Tuning an antibody Fv against an ArsR/SmtB family transcription factor

The binder covers a mostly helical surface, rich in charged and polar side chains, on an ArsR/SmtB family metalloregulator from Agrobacterium. All structures and changes in binding described here are computed predictions, unconfirmed by measurement.

The target sequence is: MLKPVDLMAAMANEHRLDILRLLLQQEINVSDLANRIGLSHSALSQHLAKLRAFNLVQTRRDAQTVYYSSRHHAARMLIDCLDAIENEPSHPIERSKLDHEVNEYALL

The starting Fv is: VH: QVQLQQPGAELVQPGTSVRLSCKASGYTSTRYTFHWVKQRPGQGLEWIGEIISKTGYTNYNEKFKTKATLTVDKSSSTAYMQLSSLTSEDSAVYYCTRIPFGPPPFQYWGQGTLVTVSA VL: DIQMTQSPASLSASVGETVTITCRASGNVGNLVAWYQQKQGKSPQLLVYNANKLQDGVPSRFSGSESGTQYSLKINSLQPEDFGSYYCQHYSYTPSTFGSGTKLELK

This is the structural model for those sequences.
């Protein structure tokens, strides 16, 4: 059973977020994924192993080629939320209100 | 609000090249994927290719692989598409789209650039 | 390459009517299908993504559905601003391809 904090910890990396952004939309082989992310195959493999350990991604083999994808519902919801926040124009927010809300979301 | 600025029109001669621009504004993120789409008058939409601004990785529709060259200037948030060896078949509206890092669907579209290849 | 066969090519309807536009994929594209609206002289606008998810700001009278390799866009109670061209798109594989379009005209 994957707790929310474990899901967030598994996703708490710039590369793993980008990997999930791609894999939630398309099935992609490892070489193409490495090129799109801008990582070596060995560095990508370490990130994929962590995502596999939390069942955030799945694999399919076709001969010598391994394909990755993701259909993880909660990961998609979090990615959609993060992307909406990142793309939303800045809204005027009272500083005191923002400070209280940020403290509620602070974590390790 | 996200905006993609493209010049409205380009009038060019056959056999030459043209470079189309697409300037993005209104995003707070620097992580982008730009896509380009062709629409000939009275016809449908064709995907040309994509470029990932962070890595410069390009992926092209095979039909356009020798026609189009995609580049990006990260410092100005501007994507470029060069069309080479222009013919009348290249007369079309060319749209840029920009999405957060990833593939379609296309949420944000430029206004399009009408390329007219005159005889 | 996966082709998207869109029908009908044109459709006439009155304000208040309900219309349905369809696309059939030549292979398995799952739910990775979008629908766009393009008004005369303007760029396309995203309506529906992932087959049945409504883009933010799109009126609820628009809806998408899938059945096998067939995808539908339904517009309930047409409004004057709904007339224009509509396109489906798959994005499951490269190259992504669009349907040939449907021109929705006021009867």
């Amino acid at each position: 059973m994957l707790k929310p904090v474990d899901l967030m910890a598994a996703m708490a990396n710039e590369h793993r977020l980008d990997i999930l952004r791609l894999l939630l939309q398309q099935e992609i082989n490892v070489s193409d994924l490495a090129n799109r992310i801008g990582l070596s195959h060995s560095a990508l493999s370490q990130h994929l192993a962590k995502l596999r350990a939390f069942n955030l991604v799945q694999t399919r083999r076709d001969a010598q080629t391994v394909y990755y994808s993701s259909r993880h519902h909660a990961a998609r919801m979090l990615i959609d939320c993060l992307d909406a926040i990142e793309n939303e124009p800045s809204h005027p927010i009272e500083r005191s209100k923002l400070d209280h809300e940020v403290n509620e979301y602070a974590l390790l | 609000q996200v905006q993609l600025q493209q010049p409205g029109a380009e009038l060019v001669q056959p056999g030459t090249s043209v470079r189309l621009s697409c300037k993005a504004s209104g995003y707070t993120s620097t992580r982008y994927t730009f896509h380009w789409v062709k629409q000939r008058p009275g016809q449908g939409l064709e995907w040309i290719g994509e470029i990932i601004s962070k890595t410069g990785y390009t992926n092209y529709n095979e039909k356009f692989k020798t026609k189009a060259t995609l580049t990006v200037d990260k410092s100005s948030s501007t994507a470029y598409m060069q069309l080479s060896s222009l013919t009348s078949e290249d007369s079309a509206v060319y749209y840029c789209t920009r999405i957060p890092f990833g593939p379609p669907p296309f949420q944000y579209w430029g206004q399009g650039t009408l390329v007219t290849v005159s005889a | 390459d996966i082709q998207m066969t869109q029908s009908p090519a044109s459709l006439s309807a009155s304000v208040g009517e309900t219309v349905t536009i369809t696309c059939r994929a030549s292979g398995n594209v799952g739910n990775l299908v979008a629908w766009y609206q393009q008004k005369q002289g303007k760029s396309p606008q995203l309506l529906v993504y992932n087959a049945n998810k409504l883009q933010d700001g799109v009126p609820s009278r628009f809806s998408g559905s899938e059945s096998g390799t067939q995808y539908s866009l339904k517009i309930n109670s047409l409004q004057p601003e709904d007339f224009g061209s509509y396109y489906c798109q798959h994005y499951s594989y490269t190259p992504s391809t669009f349907g040939s379009g449907t021109k929705l005209e006021l009867k």

Binder residues carry the prefix VH or VL, and the rest belong to the target. Numbering is sequential along each chain and follows no antibody scheme.

At the start, VH F101 in CDR-H3 lies against D18, L22, R36 and I37. In CDR-H2, VH E50 forms a salt bridge with R36, while VH I52 and VH Y57 pack against that same arginine. VH R31 and VH K54 both pair with D18, and the light chain reaches the loop residue Q26. Each mutant is compared with the parent, the best design so far.

1. What does VL S92D do in CDR-L3? The mutant ranks worse. The serine only grazes Q26, and with aspartate the complex cannot be modelled reliably. A negative charge may be unwelcome near E27, though the parent's contacts do not establish this.

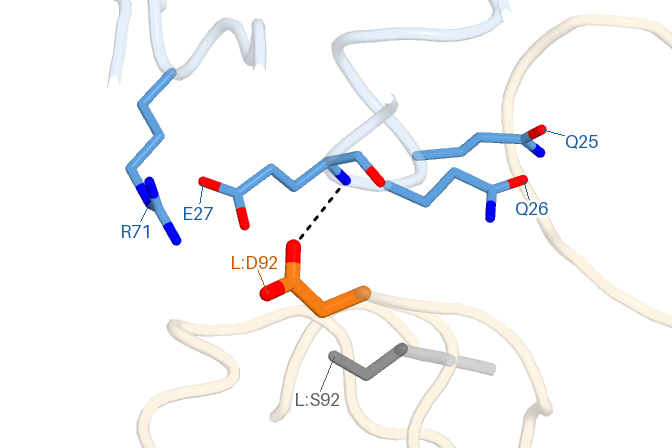
VL S92D near Q25, Q26, E27 and R71, with the old side chain gray, the new one orange and target residues blue. Each close-up shows one of several predicted models, with close polar atoms joined by dashes; the text goes by what most predictions agree on, which may be fewer bonds.

2. How does VL S92L compare at the same position? Predicted binding is weaker. Leucine replaces the serine's light touch on Q26, and again no dependable pose emerges. Since leucine is uncharged, repulsion cannot explain both results, and the site may simply suit a small side chain.

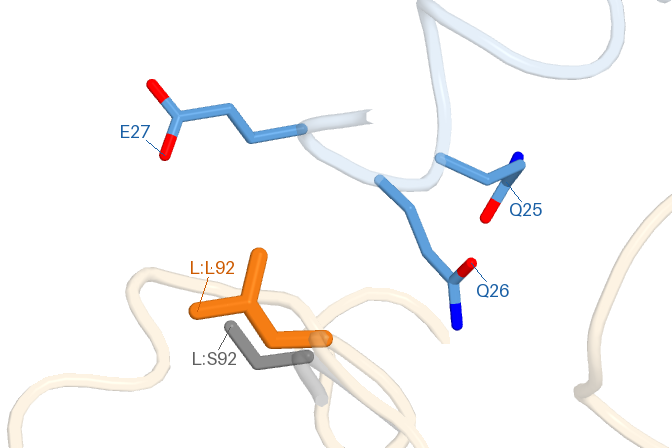
VL S92L beside Q25, Q26 and E27.

3. What follows from VH F101A + VL Y91D + VL T94Y, in the two CDR3 loops? Predicted affinity decreases, and the binder's placement becomes uncertain. Alanine removes the ring that covers L22 and I37, a plausible cost. However, VL Y91 also hydrogen-bonds to Q26 through its backbone, and VL T94Y adds bulk where there is no steady contact, so the blame cannot be assigned.

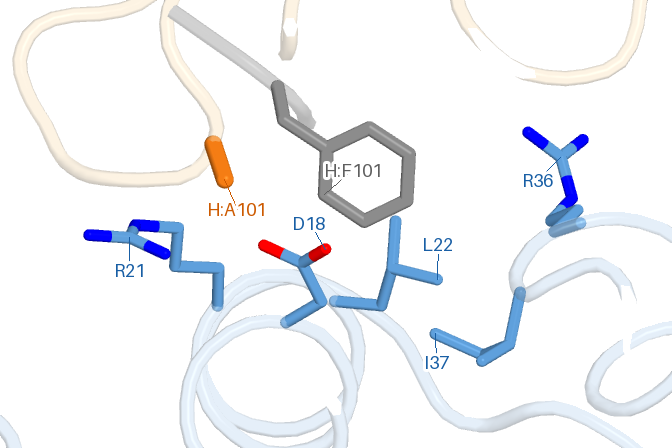
VH F101A with D18, R21, L22, R36 and I37.

4. What happens with VH P103A in CDR-H3? It ranks better and becomes the parent. Proline packs against Q25 and Q26, whereas alanine makes a backbone hydrogen bond to Q25. Unlike proline, alanine has an amide hydrogen and a less constrained backbone, either of which could help. The gain comes despite VH K54 losing its salt bridge with D18.

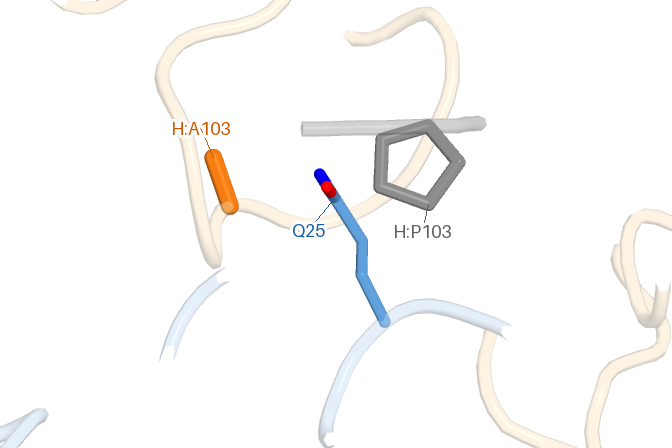
VH P103A next to Q25.

5. How does VH P100A + VH G102N + VL T94S fare? Predicted binding is much weaker, with no trustworthy pose. In the parent, VH P100 skims Q25, VL T94 skims Q26 and R36, and the VH G102 backbone hydrogen-bonds to R76. CDR-H3 may need glycine's unusual freedom of shape, but this mutant does not isolate it.

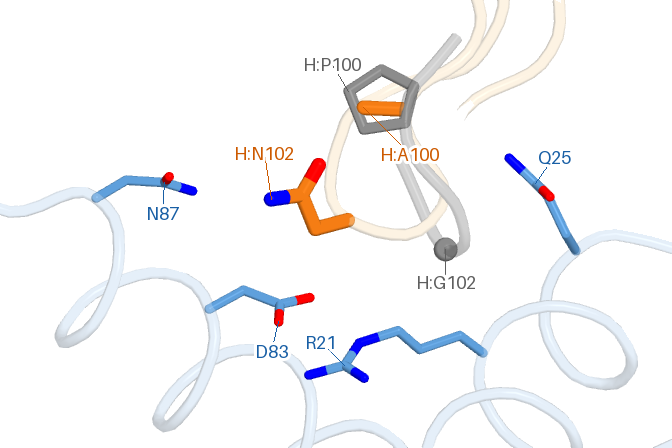
VH G102N and VH P100A with R21, Q25, D83 and N87.

6. What is the effect of VH Y57W + VL Y91F + VL S92G? The mutant ranks worse and has no well-defined binding mode. VH Y57 hydrogen-bonds to D32 and rests on D32, N35 and R36, a fit that the larger tryptophan, lacking a hydroxyl, may not reproduce. VL Y91 only brushes Q25 and Q26, while VL S92 now shares a backbone hydrogen bond with E27 that glycine could loosen. Any of these changes may contribute.

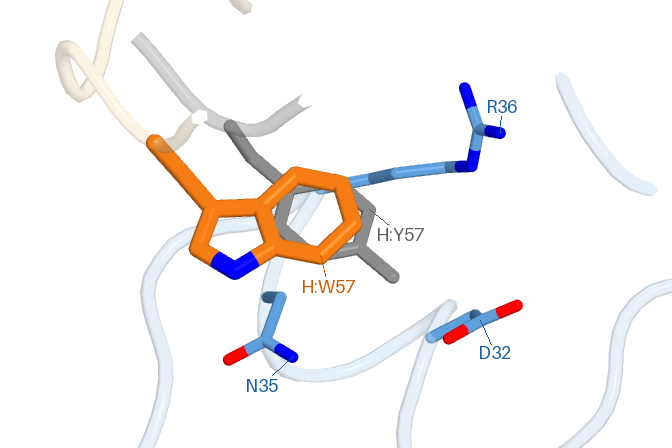
VH Y57W beside D32, N35 and R36.

7. Where does VH R31Y + VH I52F + VH G102A, spanning the heavy-chain CDRs, lead? Predicted affinity decreases sharply, and the complex cannot be placed with confidence. Tyrosine removes the like charge that VH R31 holds near R21, but also its salt bridge with E86. Phenylalanine may crowd R36 where isoleucine packs. VH G102, which bonds to R76, is again replaced, so the glycine is suspected but not shown to be essential.

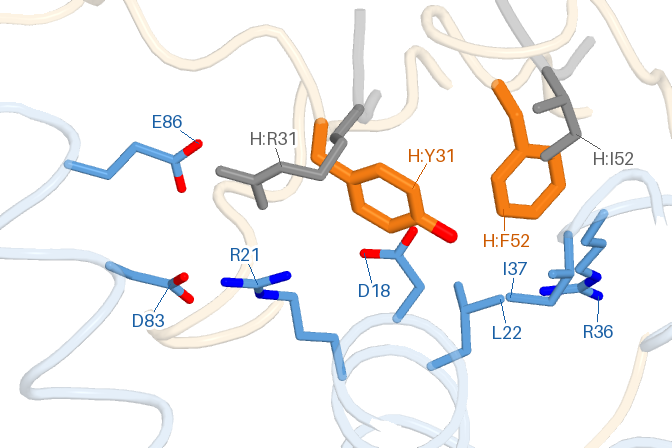
VH R31Y and VH I52F with D18, R21, R36 and E86.

8. What does VL S92D do now that the parent carries VH P103A? It ranks far worse, without a credible pose. The serine's backbone bond to E27 ties this position to an acidic residue. Aspartate could in principle keep that bond, so its charge or extra size is the likelier problem.

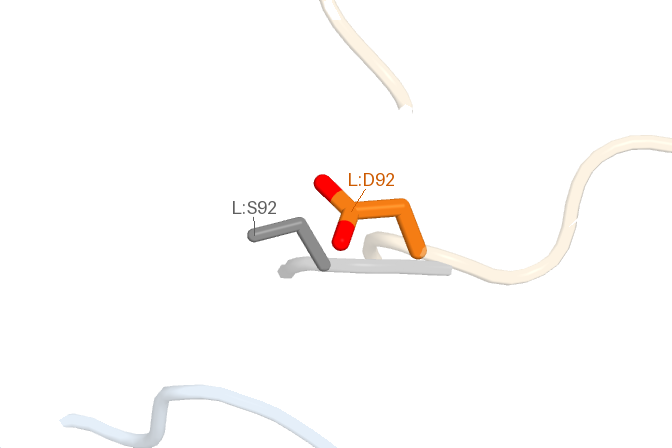
VL S92D, with no target residue close enough to be drawn.

9. What comes of VH T55N + VH P100R, in CDR-H2 and CDR-H3? Predicted affinity increases, and both mutations are carried forward. Threonine only skims N35 through G38, whereas asparagine hydrogen-bonds to the N35 backbone. Arginine trades proline's faint contact with Q25 for salt bridges to D83 and E86, although it sits near the positive R21. The pose shifts, and VL T94 gains a hydrogen bond to Q26. Both new side chains find suitable partners, so neither takes sole credit.

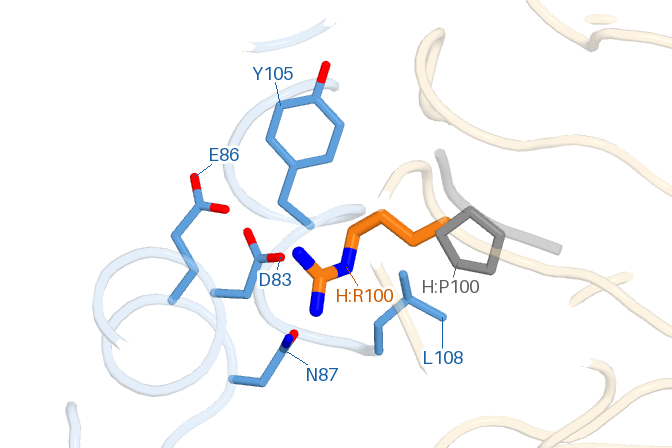
VH P100R with D83, E86 and N87.

10. How does the design respond to VH Y27L + VH A103Y? It ranks worse. VH position 27, in CDR-H1, has no steady contact with either side chain. VH A103 lightly touches Q25, but tyrosine packs on D83 in a shifted pose, and VH R100 no longer sits near R21. These contacts do not explain the decline, though the large ring may disturb how CDR-H3 sits.

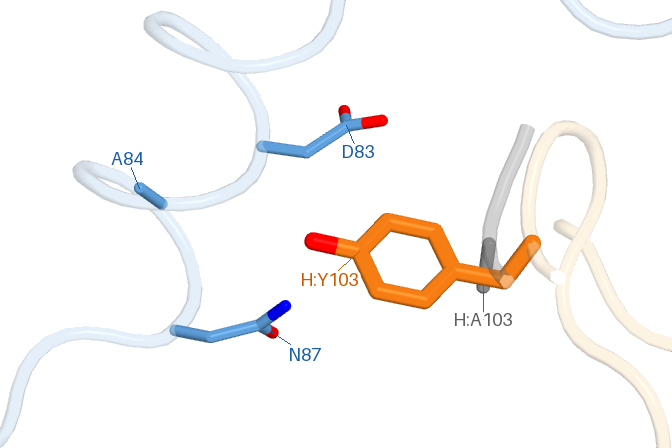
VH A103Y near D83, A84 and N87.

11. What about VH T30K + VH Y57A + VH R100L? Predicted binding is far weaker, and no reliable complex forms in the model. VH T30 has no lasting contact to lose. Alanine, however, strips away the ring and hydroxyl that engage D32, N35 and R36, and leucine cannot pair with D83 or E86. Either loss could matter.

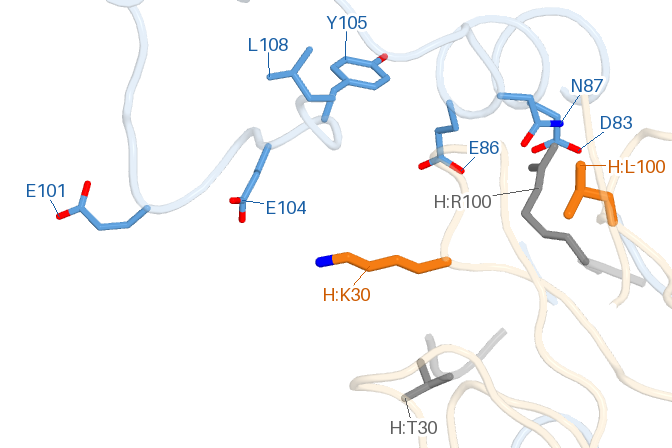
VH R100L and VH T30K with D83, E86 and N87.

12. What does VH R100Y + VH P105D bring to CDR-H3? Predicted affinity decreases. Tyrosine hydrogen-bonds to D83 and packs on D83 and S90, but gives up arginine's salt bridges. Aspartate loses proline's slight contact with Q25. As the pose shifts, VH S29 bonds to E88 and VH K54 regains D18, while VL T94 loses its bond to Q26. A neutral hydrogen bond may be a poor substitute for charge pairing here.

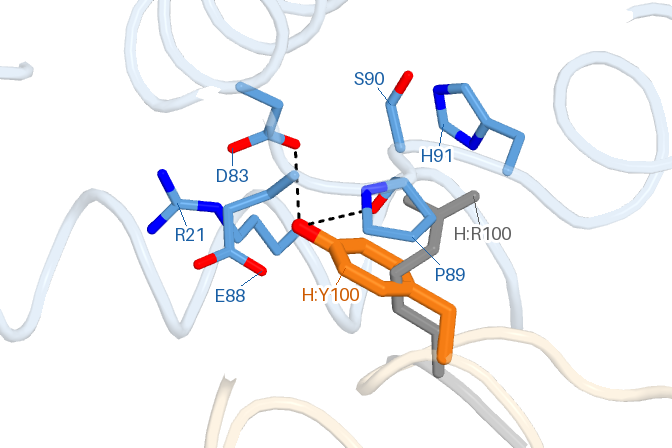
VH R100Y with R21, D83, E88 and S90.

13. What results from VH T28Y + VH Y32H in CDR-H1? The mutant ranks about the same, and the parent stays. Neither position touches the target steadily before or after, which fits the outcome. VH A103 recovers its backbone bond to Q25 without evident benefit.

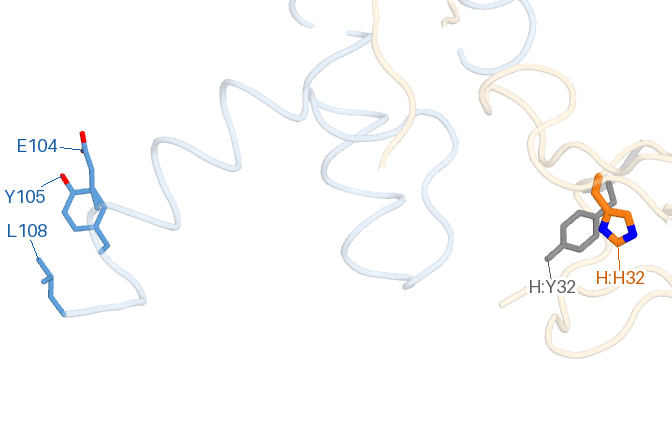
VH Y32H with E104, Y105 and L108.

14. How does VH K54H perform in CDR-H2? Predicted binding is weaker. Lysine just brushes I37 in this parent, and histidine just brushes R36 and I37. The pose moves, however, and VH R31 loses its salt bridge with E86 along with its closeness to R21. The cost may be indirect, or may reflect the shorter, mostly neutral histidine being less able to pair with D18.

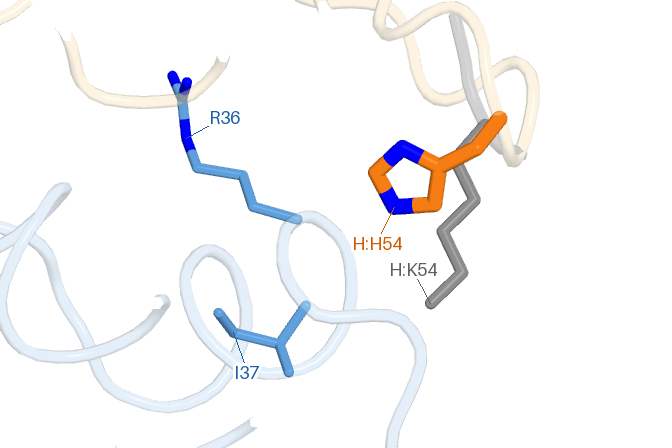
VH K54H beside R36 and I37.

15. What is the outcome of VH T28I + VH P104I + VL P95S? It ranks better and becomes the parent. None of the old residues has a steady contact, and of the new ones only VH I104 grazes Q25. Yet the pose shifts: VH K54 pairs with D18, VH F101 packs on I37, and VL Y93 hydrogen-bonds to the L22 backbone. VH R31 lets go of D18, and VH Y57 loses its bond to D32. Replacing the prolines may let the CDR3 loops settle differently, though no mutation is tested alone.

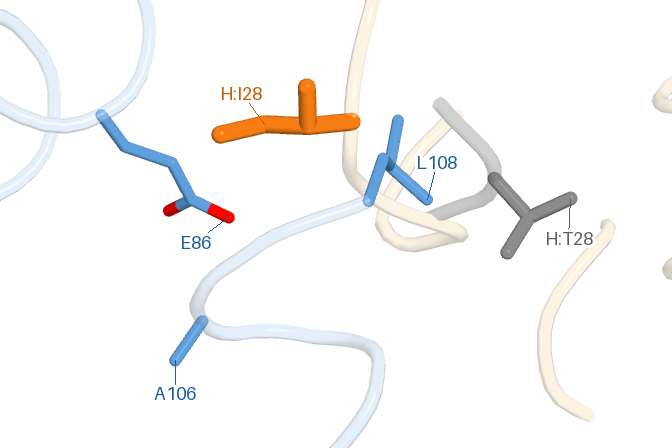
VH T28I with E86, A106 and L108.

16. What happens with VH E50L + VH R100I? Predicted affinity decreases steeply, leaving no convincing pose. In the parent, VH E50 pairs with R36, and VH R100 pairs with D83 while packing on D83 and N87. Hydrophobic replacements can form neither salt bridge, which probably explains the decline, although their shares are unknown.

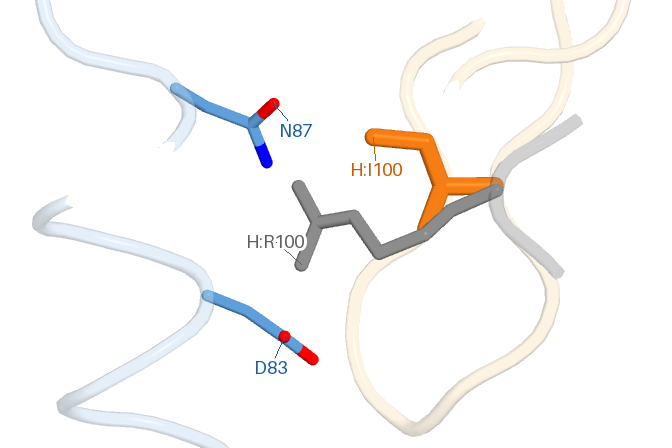
VH R100I next to D83 and N87.

The best design overall is mutant 15, which carries VH T28I + VH T55N + VH P100R + VH P103A + VH P104I + VL P95S. It ranks far better than the start, and its predicted interface is moderately confident.

Its sequence is: VH: QVQLQQPGAELVQPGTSVRLSCKASGYISTRYTFHWVKQRPGQGLEWIGEIISKNGYTNYNEKFKTKATLTVDKSSSTAYMQLSSLTSEDSAVYYCTRIRFGAIPFQYWGQGTLVTVSA VL: DIQMTQSPASLSASVGETVTITCRASGNVGNLVAWYQQKQGKSPQLLVYNANKLQDGVPSRFSGSESGTQYSLKINSLQPEDFGSYYCQHYSYTSSTFGSGTKLELK

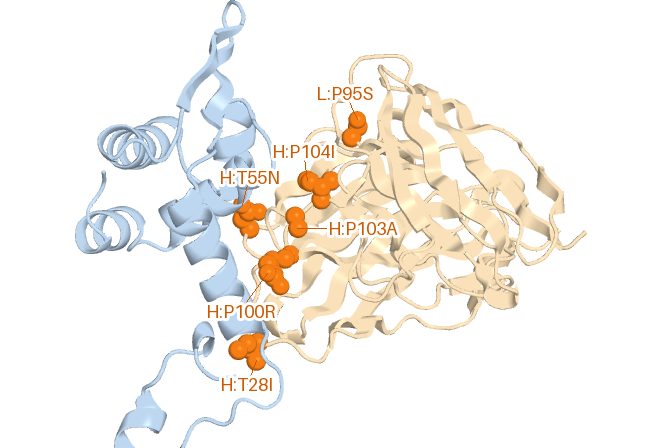
The whole final complex, with the target pale blue, the binder pale orange and side chains that differ from the start as orange spheres.

For this target, the predictions favor complementary charges around an aromatic core. VH F101 covers L22 and I37, and VL Y93 packs on L22, Q26, I28 and R36. The positive R36 is met by the acidic VH E50 and flanked by VH I52 and VH Y57, while the polar VH N55 bonds to the backbone of N35 and R36. The target's acids call for long, positive side chains: VH R100 for D83, VH K54 for D18, and VH R31 for E14 and E86.

The predictions also favor alanine over proline at VH 103, serine at VL 92 and lysine over histidine at VH 54. They argue against aspartate or leucine at VL 92. More tentatively, because these mutations come only in combinations, they argue against neutralizing VH E50 or VH R100, shrinking VH F101, replacing VH Y57 or VH G102, and adding bulk at VH 103.